Designing a minibinder against a Burkholderia DUF2486 family protein

The target was a DUF2486 family protein from Burkholderia, or possibly one domain of it, and the binder was an 80-residue miniprotein with three helices.

Target sequence: MLEAQASLEAPPARQGMLDAIQTLVTQVDNGKGAVFARRLGLSKTTVHHWLKEGGAPALPAHLRIASQTGLPLQRLLTGNLDGWTPCTAEVHQLAMLFPAETKRATARSIDWEKVRDELHTFSRLPSIISVAEAARRLDVDTRLLYQNAKKEARVLAERWRQYLQRRKEQSVGNARTVIEAACRDIIADGKAINLRDLNARVPKEVLGSIRGVIDVLQEVKEALGVS

Starting binder: QSYFQEYFEGMSREEQREELFEMAALLIRALRRLARFHRRARRRGGSDDAAVAARFRRLLRALLEYFRVPFEAFRMVFSQ

Structure prediction before any mutation:
Amino acid sequence: MLEAQASLEAPPARQGMLDAIQTLVTQVDNGKGAVFARRLGLSKTTVHHWLKEGGAPALPAHLRIASQTGLPLQRLLTGNLDGWTPCTAEVHQLAMLFPAETKRATARSIDWEKVRDELHTFSRLPSIISVAEAARRLDVDTRLLYQNAKKEARVLAERWRQYLQRRKEQSVGNARTVIEAACRDIIADGKAINLRDLNARVPKEVLGSIRGVIDVLQEVKEALGVS
Amino acid sequence: QSYFQEYFEGMSREEQREELFEMAALLIRALRRLARFHRRARRRGGSDDAAVAARFRRLLRALLEYFRVPFEAFRMVFSQ
Repeated sequence: MLEAQASLEAPPARQGMLDAIQTLVTQVDNGKGAVFARRLGLSKTTVHHWLKEGGAPALPAHLRIASQTGLPLQRLLTGNLDGWTPCTAEVHQLAMLFPAETKRATARSIDWEKVRDELHTFSRLPSIISVAEAARRLDVDTRLLYQNAKKEARVLAERWRQYLQRRKEQSVGNARTVIEAACRDIIADGKAINLRDLNARVPKEVLGSIRGVIDVLQEVKEALGVS
Repeated sequence: QSYFQEYFEGMSREEQREELFEMAALLIRALRRLARFHRRARRRGGSDDAAVAARFRRLLRALLEYFRVPFEAFRMVFSQ
């Protein structure tokens, strides 16, 4: 049902949401974007950036808008204000759960040249760290790193991805060595390589560490010159 | 397909994972604040414990509902 309806009505992505935010600013704070931004716990110019300068709210900001206005998140994201009315007292209490974050700087207050230099330094550390860990060390929102130091953040993300891949390949390589040795033993016994004899010689833990053990076995057969 | 489904589909897997962690951190912080507000209300509430408990349940339900949409969208995109 939802998938079929979504395909038929091709939902407005960004513009519908931004139009809804403009309407909320008008009805909640008399069109004063700076007042609305302060209601959200954000810098005075943030709403202007969203509406006038090609920006968009990050995911936490979507949640703050929904909590502060009482508009359900799904309706905010589709630009649907049908039946919406201004906040109730319970919505105000919910909003207290999302106060301004004083320990994280806004994008406007951040010295982005210094942050980019620090990210560059992190990319040269002997310890490989994720972008999320870098964000924690710099006390900067991960989203802002991707928005304002995109090149540097992508270098860290790629280093992290490669590190995880190398760890995975080391695990597979160790298992391949054990399987190859078992295959050589089977051949030395005068037998064709087969899964029954392989299972008898290779620990279950080693076989269980590999996806596609059939593919690995085929590669080993080819490397050993057998069929 | 909702805006959040398109939002997550436009990200790499690493970006999706990082966004999920930030969303979870926001939820955890909100839950801690809700628990703190509930404890304060119980200390001040005197004999009206049922009203305090009802308010807590309503706020908890509302909080979880706000997070339901993005978590469901992530699950659909990530799990296929």

The starting design lay across a largely helical site. Target Leu59, Pro60 and Leu63 formed one greasy patch, and target Leu94, Met96, Leu97 and Phe98 another, with Glu90 and Gln93 nearby. Nothing here was measured: the structures were predicted, and each outcome came from comparing computed interfaces. Every variant was ranked against the best design so far, called the reference, and every replacement was made in the binder.

1. Leu34Tyr/Phe67Pro changed a leucine resting on target Leu97 and a phenylalanine lying against target Leu63 and Phe98. The variant ranked level with the reference and was not kept. The binder adopted a different pose, in which Tyr34 only grazed target Leu97 and Pro67 had no stable partner. Proline usually disturbs a helix, and these contacts did not explain why nothing was lost overall.

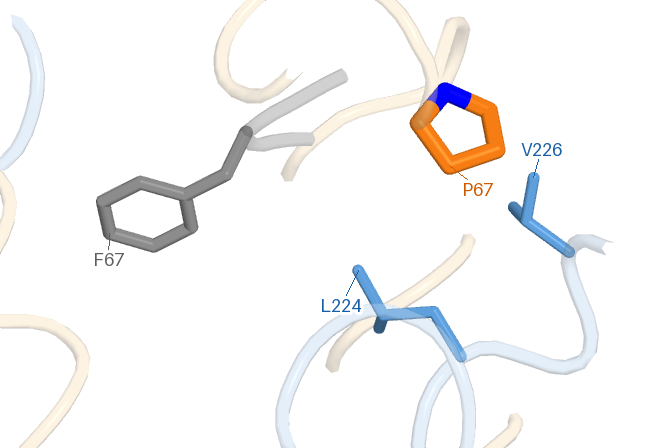
Phe67Pro, with the old side chain in gray, the new one in orange, and target Leu224 and Val226 in blue. Dashes in these pictures mark polar contacts in a single prediction; the text counts only contacts that most of the models share.

2. Arg29Gly/Leu59Tyr replaced an arginine that brushed target Glu101 and a leucine that leaned on target Gln93. This variant ranked lower, and the binder could not be placed reliably. Glycine may have loosened the second helix, or the tyrosine ring may have fitted poorly where leucine had sat.

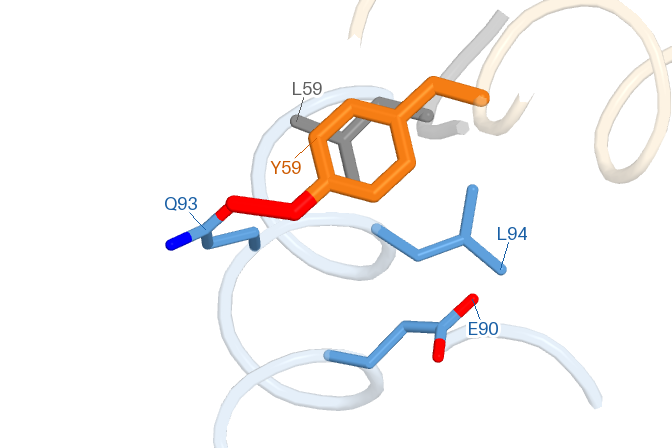
Leu59Tyr beside target Glu90, Gln93 and Leu94.

3. In Ala30Asn/Arg58Asp, the original alanine sat against target Phe98, and the arginine formed a salt bridge with target Glu90. The ranking fell, and no dependable pose emerged. Both replacements were plausible causes: one brought a polar amide to an aromatic surface, and the other turned an attraction between charges into a likely repulsion.

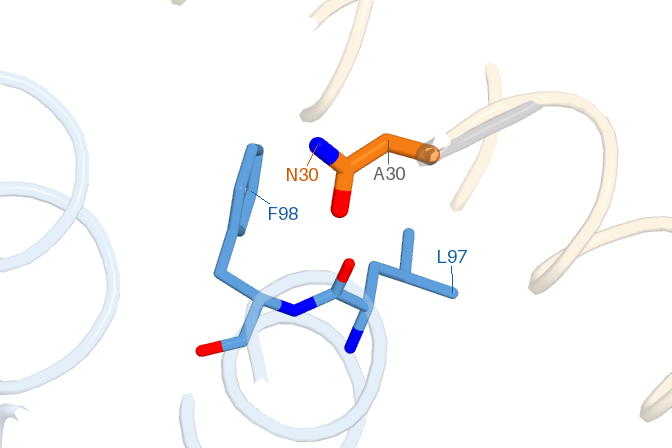
Ala30Asn, overlaid on the earlier pose, near target Leu97 and Phe98.

4. Phe37Ile/Phe67Pro removed two rings, one covering target Met96 and Leu97, the other target Leu63 and Phe98. The ranking hardly moved, so the reference stayed. Ile37 just reached target Leu97, and Pro67 again lacked a steady contact. The binder shifted, however, bringing its Tyr3, Phe4 and Met23 onto target Arg14, Pro12 and Leu63, respectively, which may have offset the losses.

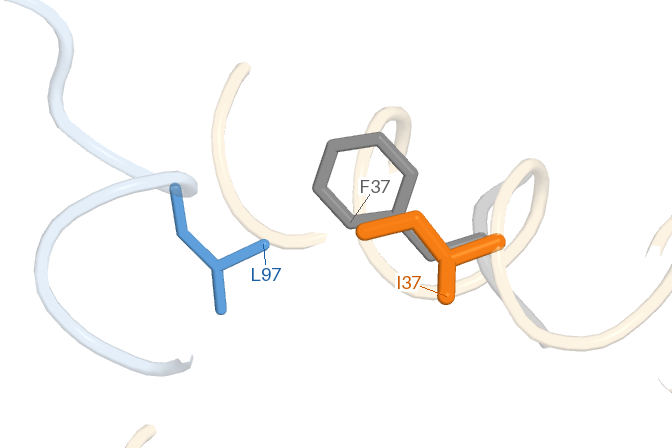
Phe37Ile next to target Leu97.

5. Glu22Trp/Arg33Lys altered a glutamate that skimmed target Thr142 and an arginine lying along target Leu97 and Pro99. The pair ranked lower and left the pose uncertain. Lysine kept the charge but lacked arginine's flat guanidinium group, while tryptophan added considerable bulk. Either could have spoiled the fit.

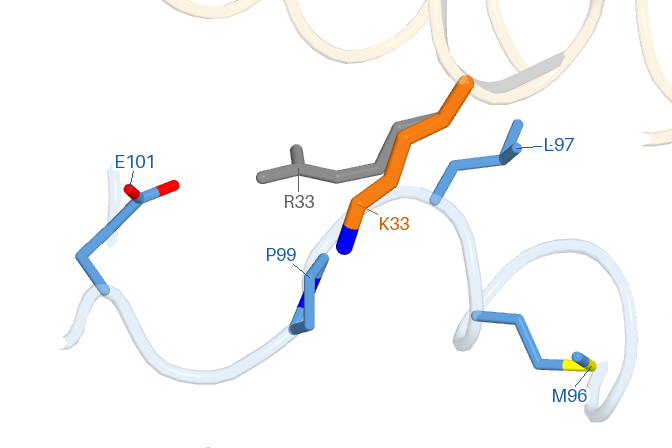
Arg33Lys, overlaid on the earlier pose, with target Met96, Leu97, Pro99 and Glu101.

6. Glu19Gln/Met23Val changed two residues a helical turn apart, both resting on target Leu59. It ranked higher and became the reference. In a shifted pose, Gln19 kept that contact and hydrogen-bonded to the same leucine's backbone, while Val23 nestled against target Leu59, Pro60 and Leu63. Binder Glu22 also reached target Pro60. A neutral amide and a compact hydrophobic side chain probably let the helix settle better on this patch, though their contributions could not be separated.

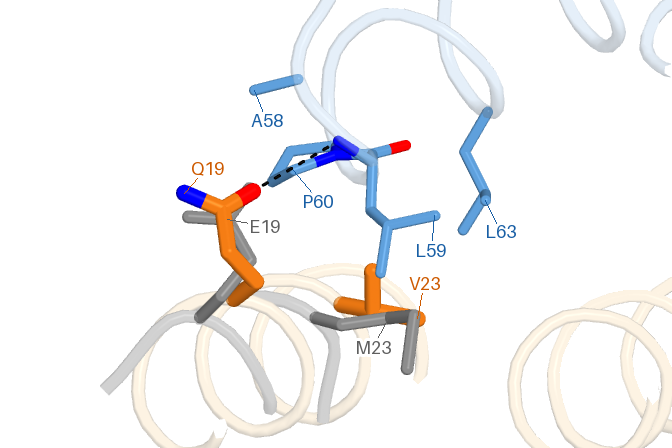
Glu19Gln/Met23Val with target Ala58, Leu59, Pro60 and Leu63.

7. Tyr7Trp/Val23Ile enlarged a tyrosine in light contact with target Pro57 and Ala58, along with the new valine on target Leu59, Pro60 and Leu63. The variant ranked far lower, with no trustworthy pose. The larger indole may have crowded the site, or the new pose may have left little room for isoleucine. Size at position 23 was an incomplete explanation, since methionine had fitted there earlier.

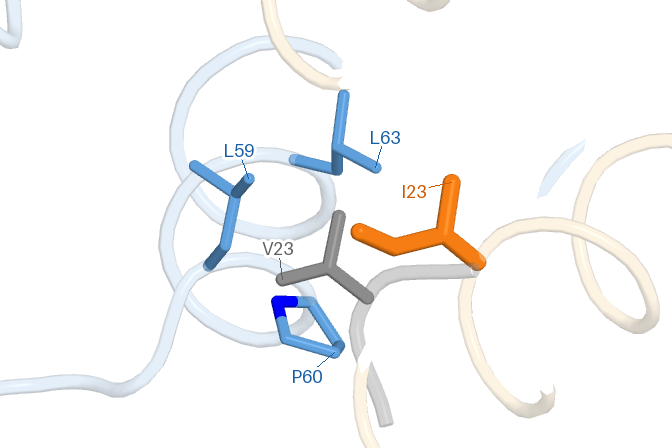
Val23Ile facing target Leu59, Pro60 and Leu63.

8. Ala30Gln/Arg61Gln replaced the alanine, now tucked against target Leu97 and Phe98, and an arginine that grazed target Ala4. A steep drop in rank followed, and the binder's placement became unreliable. Since Arg61 had made so little contact, suspicion fell on position 30, where a larger, polar side chain again faced a hydrophobic surface.

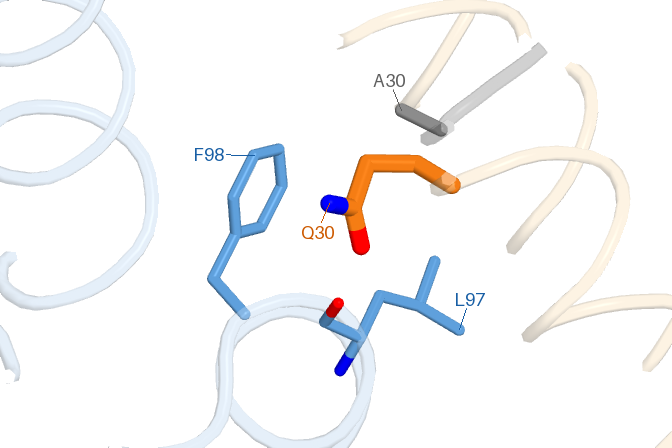
Ala30Gln beside target Leu97 and Phe98.

9. Phe8Tyr/Ile28Lys involved two residues with only glancing contacts, to target Leu59 and Leu125, respectively. It ranked below the reference. Neither new side chain engaged the target steadily. As the pose moved, binder Glu22 left target Pro60, and binder Arg33 switched its backbone hydrogen bond from target Leu97 to Met96. The effect was probably indirect, perhaps through the binder's own packing.

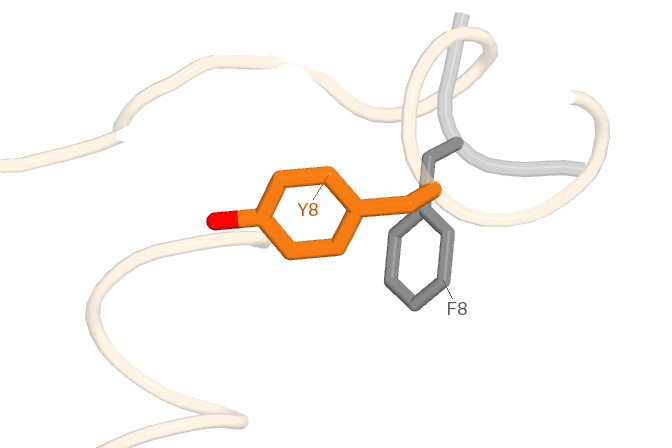
Phe8Tyr, with no target residue close enough to be drawn.

10. Tyr3Trp/Tyr66His exchanged two well-connected tyrosines. Tyr3 lay on target Pro12, Ala13, Arg14 and Met17 and hydrogen-bonded to target His62. Tyr66 sat among target Leu63, Ala66, Ser67, Leu73, Leu94 and Phe98, bonding to the Ser67 backbone. The ranking was essentially unchanged, and the variant was set aside. Trp3 moved onto target Pro11 and Leu77, while the smaller His66 retained only target Leu63, Ala66 and Ser67. The thinner contacts did not account for the tie.

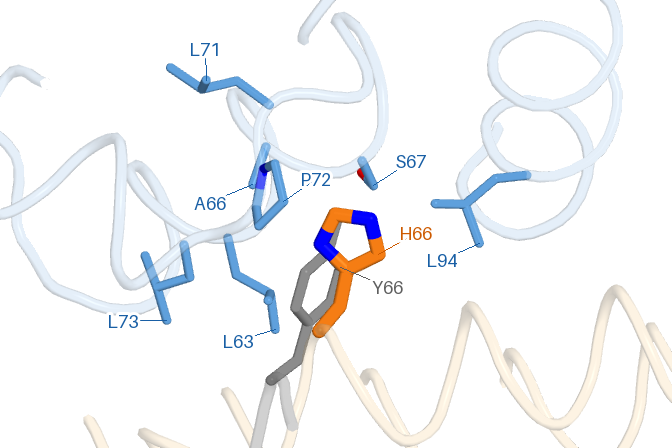
Tyr66His among target Leu63, Ala66, Ser67, Leu73 and Leu94.

11. Leu20Ser/Leu26Asn replaced one leucine at the fringe of target Leu59 and another seated on target Pro60. This design ranked much lower and had no well-defined pose. Serine and asparagine are polar and form helices less readily than leucine, so both the hydrophobic face and the helix carrying it may have suffered.

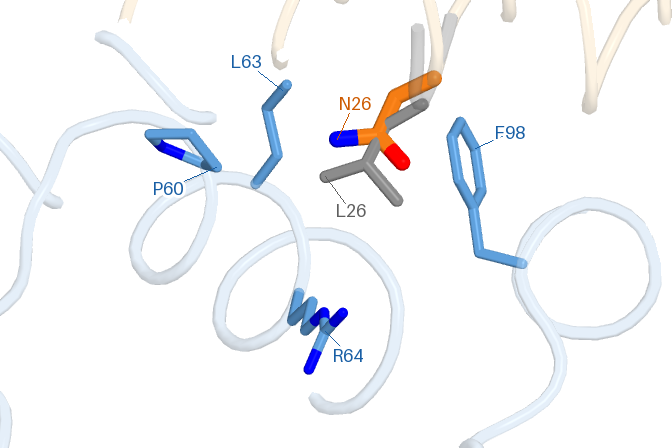
Leu26Asn near target Pro60, Leu63, Arg64 and Phe98.

12. Ala30Gly/Arg68Phe removed the methyl group facing target Leu97 and Phe98, and an arginine bonded to the backbone of target Gln5. The result ranked lower. Gly30 was left with faint contacts, Phe68 found no lasting partner, and binder Leu59 slipped off target Leu94. Together with the asparagine and glutamine variants, this suggested that alanine filled a small hydrophobic space, although position 30 was never changed alone.

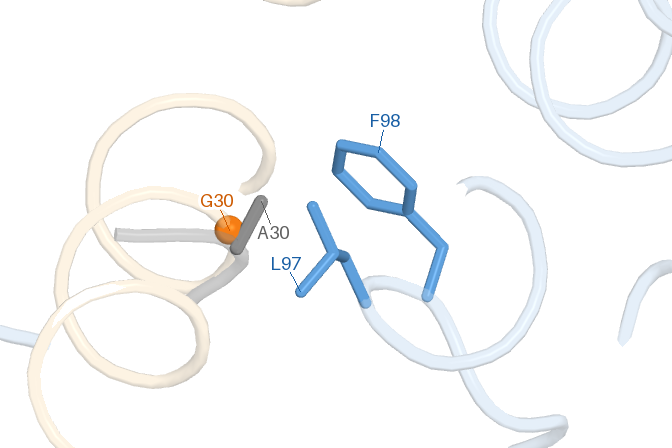
Ala30Gly opposite target Leu97 and Phe98.

13. Before Arg29Lys/Leu63Ile, the arginine formed salt bridges with target Glu101 and Glu118, despite the like charge of target Arg64 nearby, and the leucine touched target Leu97 and Phe98. These replacements lowered the ranking. Lys29 lost the salt bridges and merely brushed target Leu97, while Ile63 no longer reached target Phe98. Reach and shape apparently mattered even when charge and hydrophobicity were preserved.

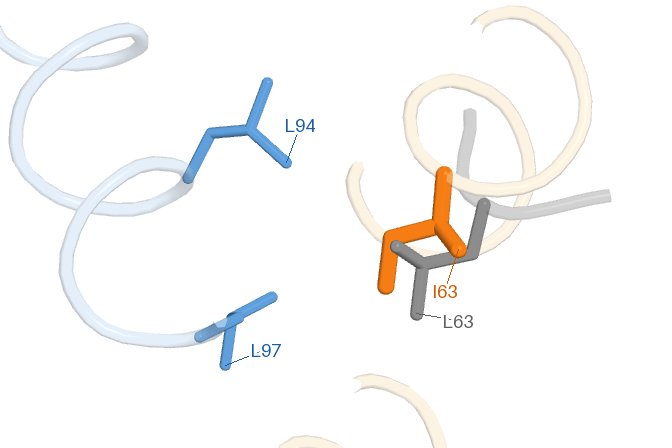
Leu63Ile with target Leu94 and Leu97.

14. Leu59Ser/Glu65Asp shortened a leucine resting on target Gln93 and Leu94 and a glutamate just within reach of target Gln5. It came out far lower than the reference. Neither new residue held a contact, and binder Gln19 lost its packing against target Leu59. Serine was likely too small and polar for this spot. Since the tyrosine variant had also ranked lower, a medium aliphatic side chain seemed the best match.

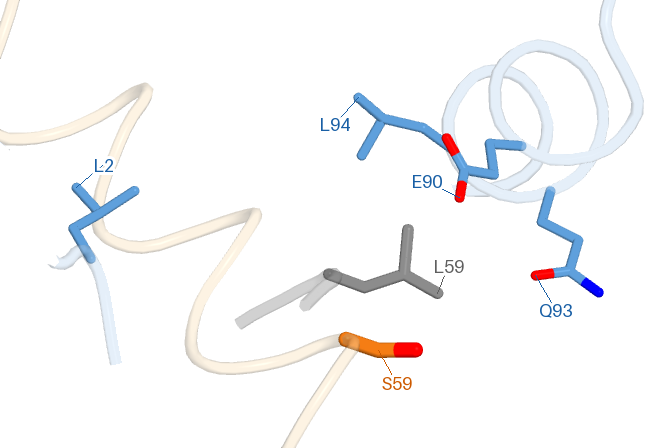
Leu59Ser near target Glu90, Gln93 and Leu94.

15. Arg29His/Leu34Met changed the arginine paired with target Glu101 and Glu118, and the leucine on target Leu97. The variant ranked lower. Met34 preserved the leucine's contact, but His29 lay on target Pro99 without any salt bridge. Like the glycine and lysine variants, this pointed to a preference for arginine at position 29, though each carried a second replacement.

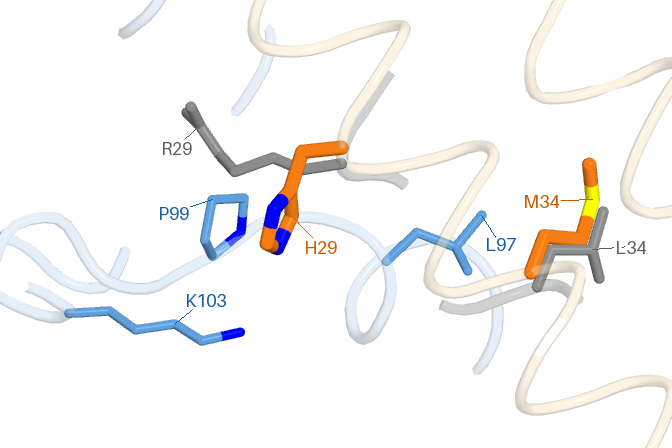
Arg29His/Leu34Met with target Leu97, Pro99 and Lys103.

16. Phe37Tyr/Glu72Asn added a hydroxyl to the ring covering target Met96 and Leu97, and replaced a glutamate hydrogen-bonded to target Ser7 and the Leu8 backbone. Its rank was lower than the reference's. Tyr37 kept the same partners, whereas Asn72 lost those bonds and only skimmed target Gln5. Binder Leu59 and Leu63 also came away from target Leu94 and Leu97, respectively. These losses offered a likelier explanation than the hydroxyl itself.

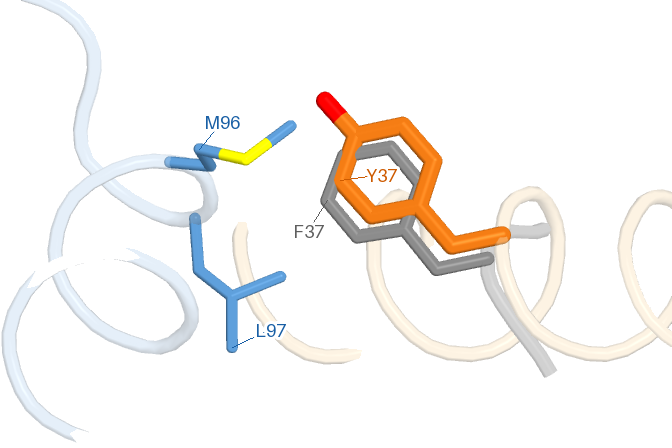
Phe37Tyr against target Met96 and Leu97.

17. Phe4Leu/Met76Phe replaced a ring touching target Pro12, Leu59 and Leu77 and a methionine touching target Leu8, Ala10 and Pro11. The variant ranked higher and was carried forward. Neither new residue made steady contact with the target. Instead the binder shifted, so that its Tyr7 reached target Leu77 and its Gln19 spread onto target Ala58 and Pro60. The benefit probably came from this reseating, although some contacts were lost too.

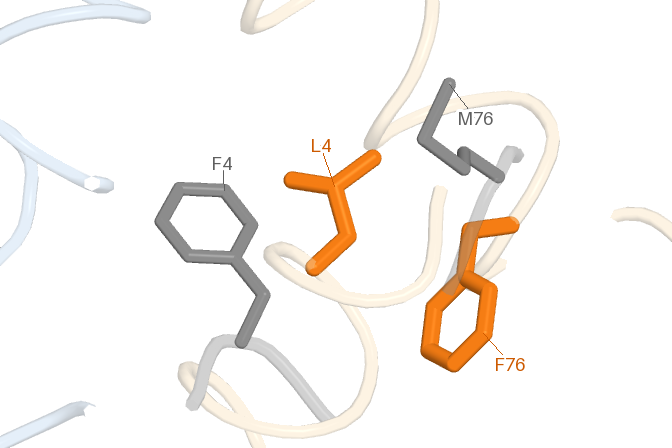
Phe4Leu/Met76Phe, with no target residue near enough to be shown.

18. Leu26Met/Ala62Arg lengthened a leucine on target Pro60 and Leu63 and an alanine on target Leu94. The ranking rose, and both replacements were kept. Met26 held its predecessor's contacts and extended to target Arg64. Arg62 still lay on target Leu94, but added a salt bridge to target Glu90 and a hydrogen bond to the target Gly70 backbone. Binder Tyr66 also gained a backbone bond to target Leu71. Both longer side chains plausibly helped by keeping the nonpolar packing while reaching new partners.

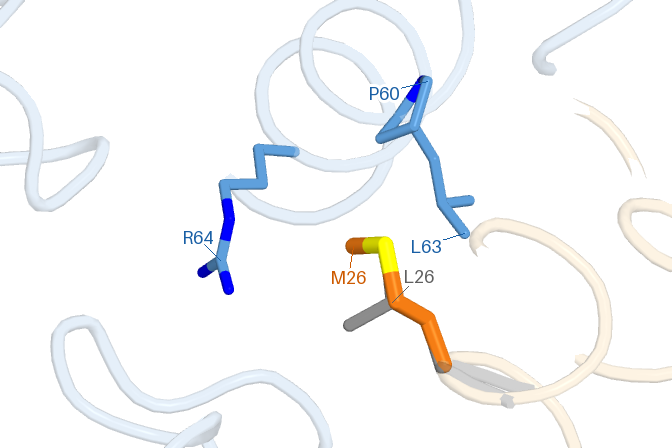
Leu26Met with target Pro60, Leu63 and Arg64.

That last variant was the best overall, carrying Phe4Leu/Glu19Gln/Met23Val/Leu26Met/Ala62Arg/Met76Phe. It ranked far higher than the start, and its interface was predicted with confidence.

Final binder: QSYLQEYFEGMSREEQREQLFEVAAMLIRALRRLARFHRRARRRGGSDDAAVAARFRRLLRRLLEYFRVPFEAFRFVFSQ

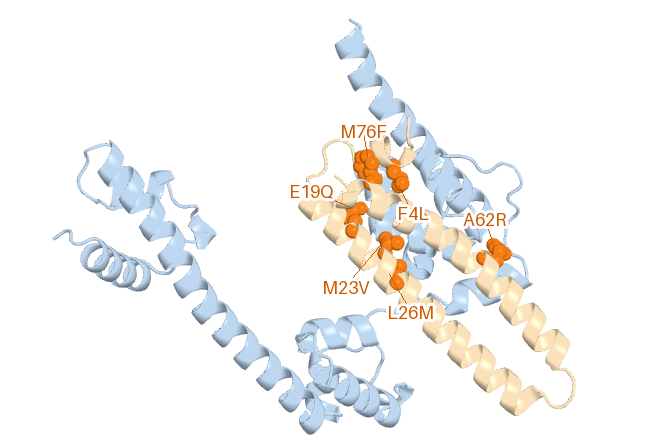
The final complex, with the target in pale blue, the binder in pale orange, and side chains that differ from the start as orange spheres.

What did this target want? The predictions favored close coverage of both hydrophobic patches. Around target Leu59, Pro60 and Leu63, that meant a backbone-bonding amide at binder position 19, a compact valine at 23 and a flexible nonpolar chain at 26. Along target Gln93 to Phe98, it meant alanine at binder position 30 and leucines at 59 and 63, with hydrophobic residues at 34 and 37, where there seemed to be more latitude.

The final model also used binder Tyr7 and Tyr66 to combine packing with bonds to the target backbone, although a variant with His66 had held its rank. Arginines suited the edges: binder Arg62 paired with target Glu90, Arg29 ended up paired with target Asp139, and Arg33 bonded to the target Leu97 backbone.

The predictions disfavored variants that put small polar residues at binder positions 26 or 59, enlarged or removed Ala30, shortened Arg29, or placed an acid opposite target Glu90. Because replacements always came in pairs, each of these preferences remained an inference about computed binding.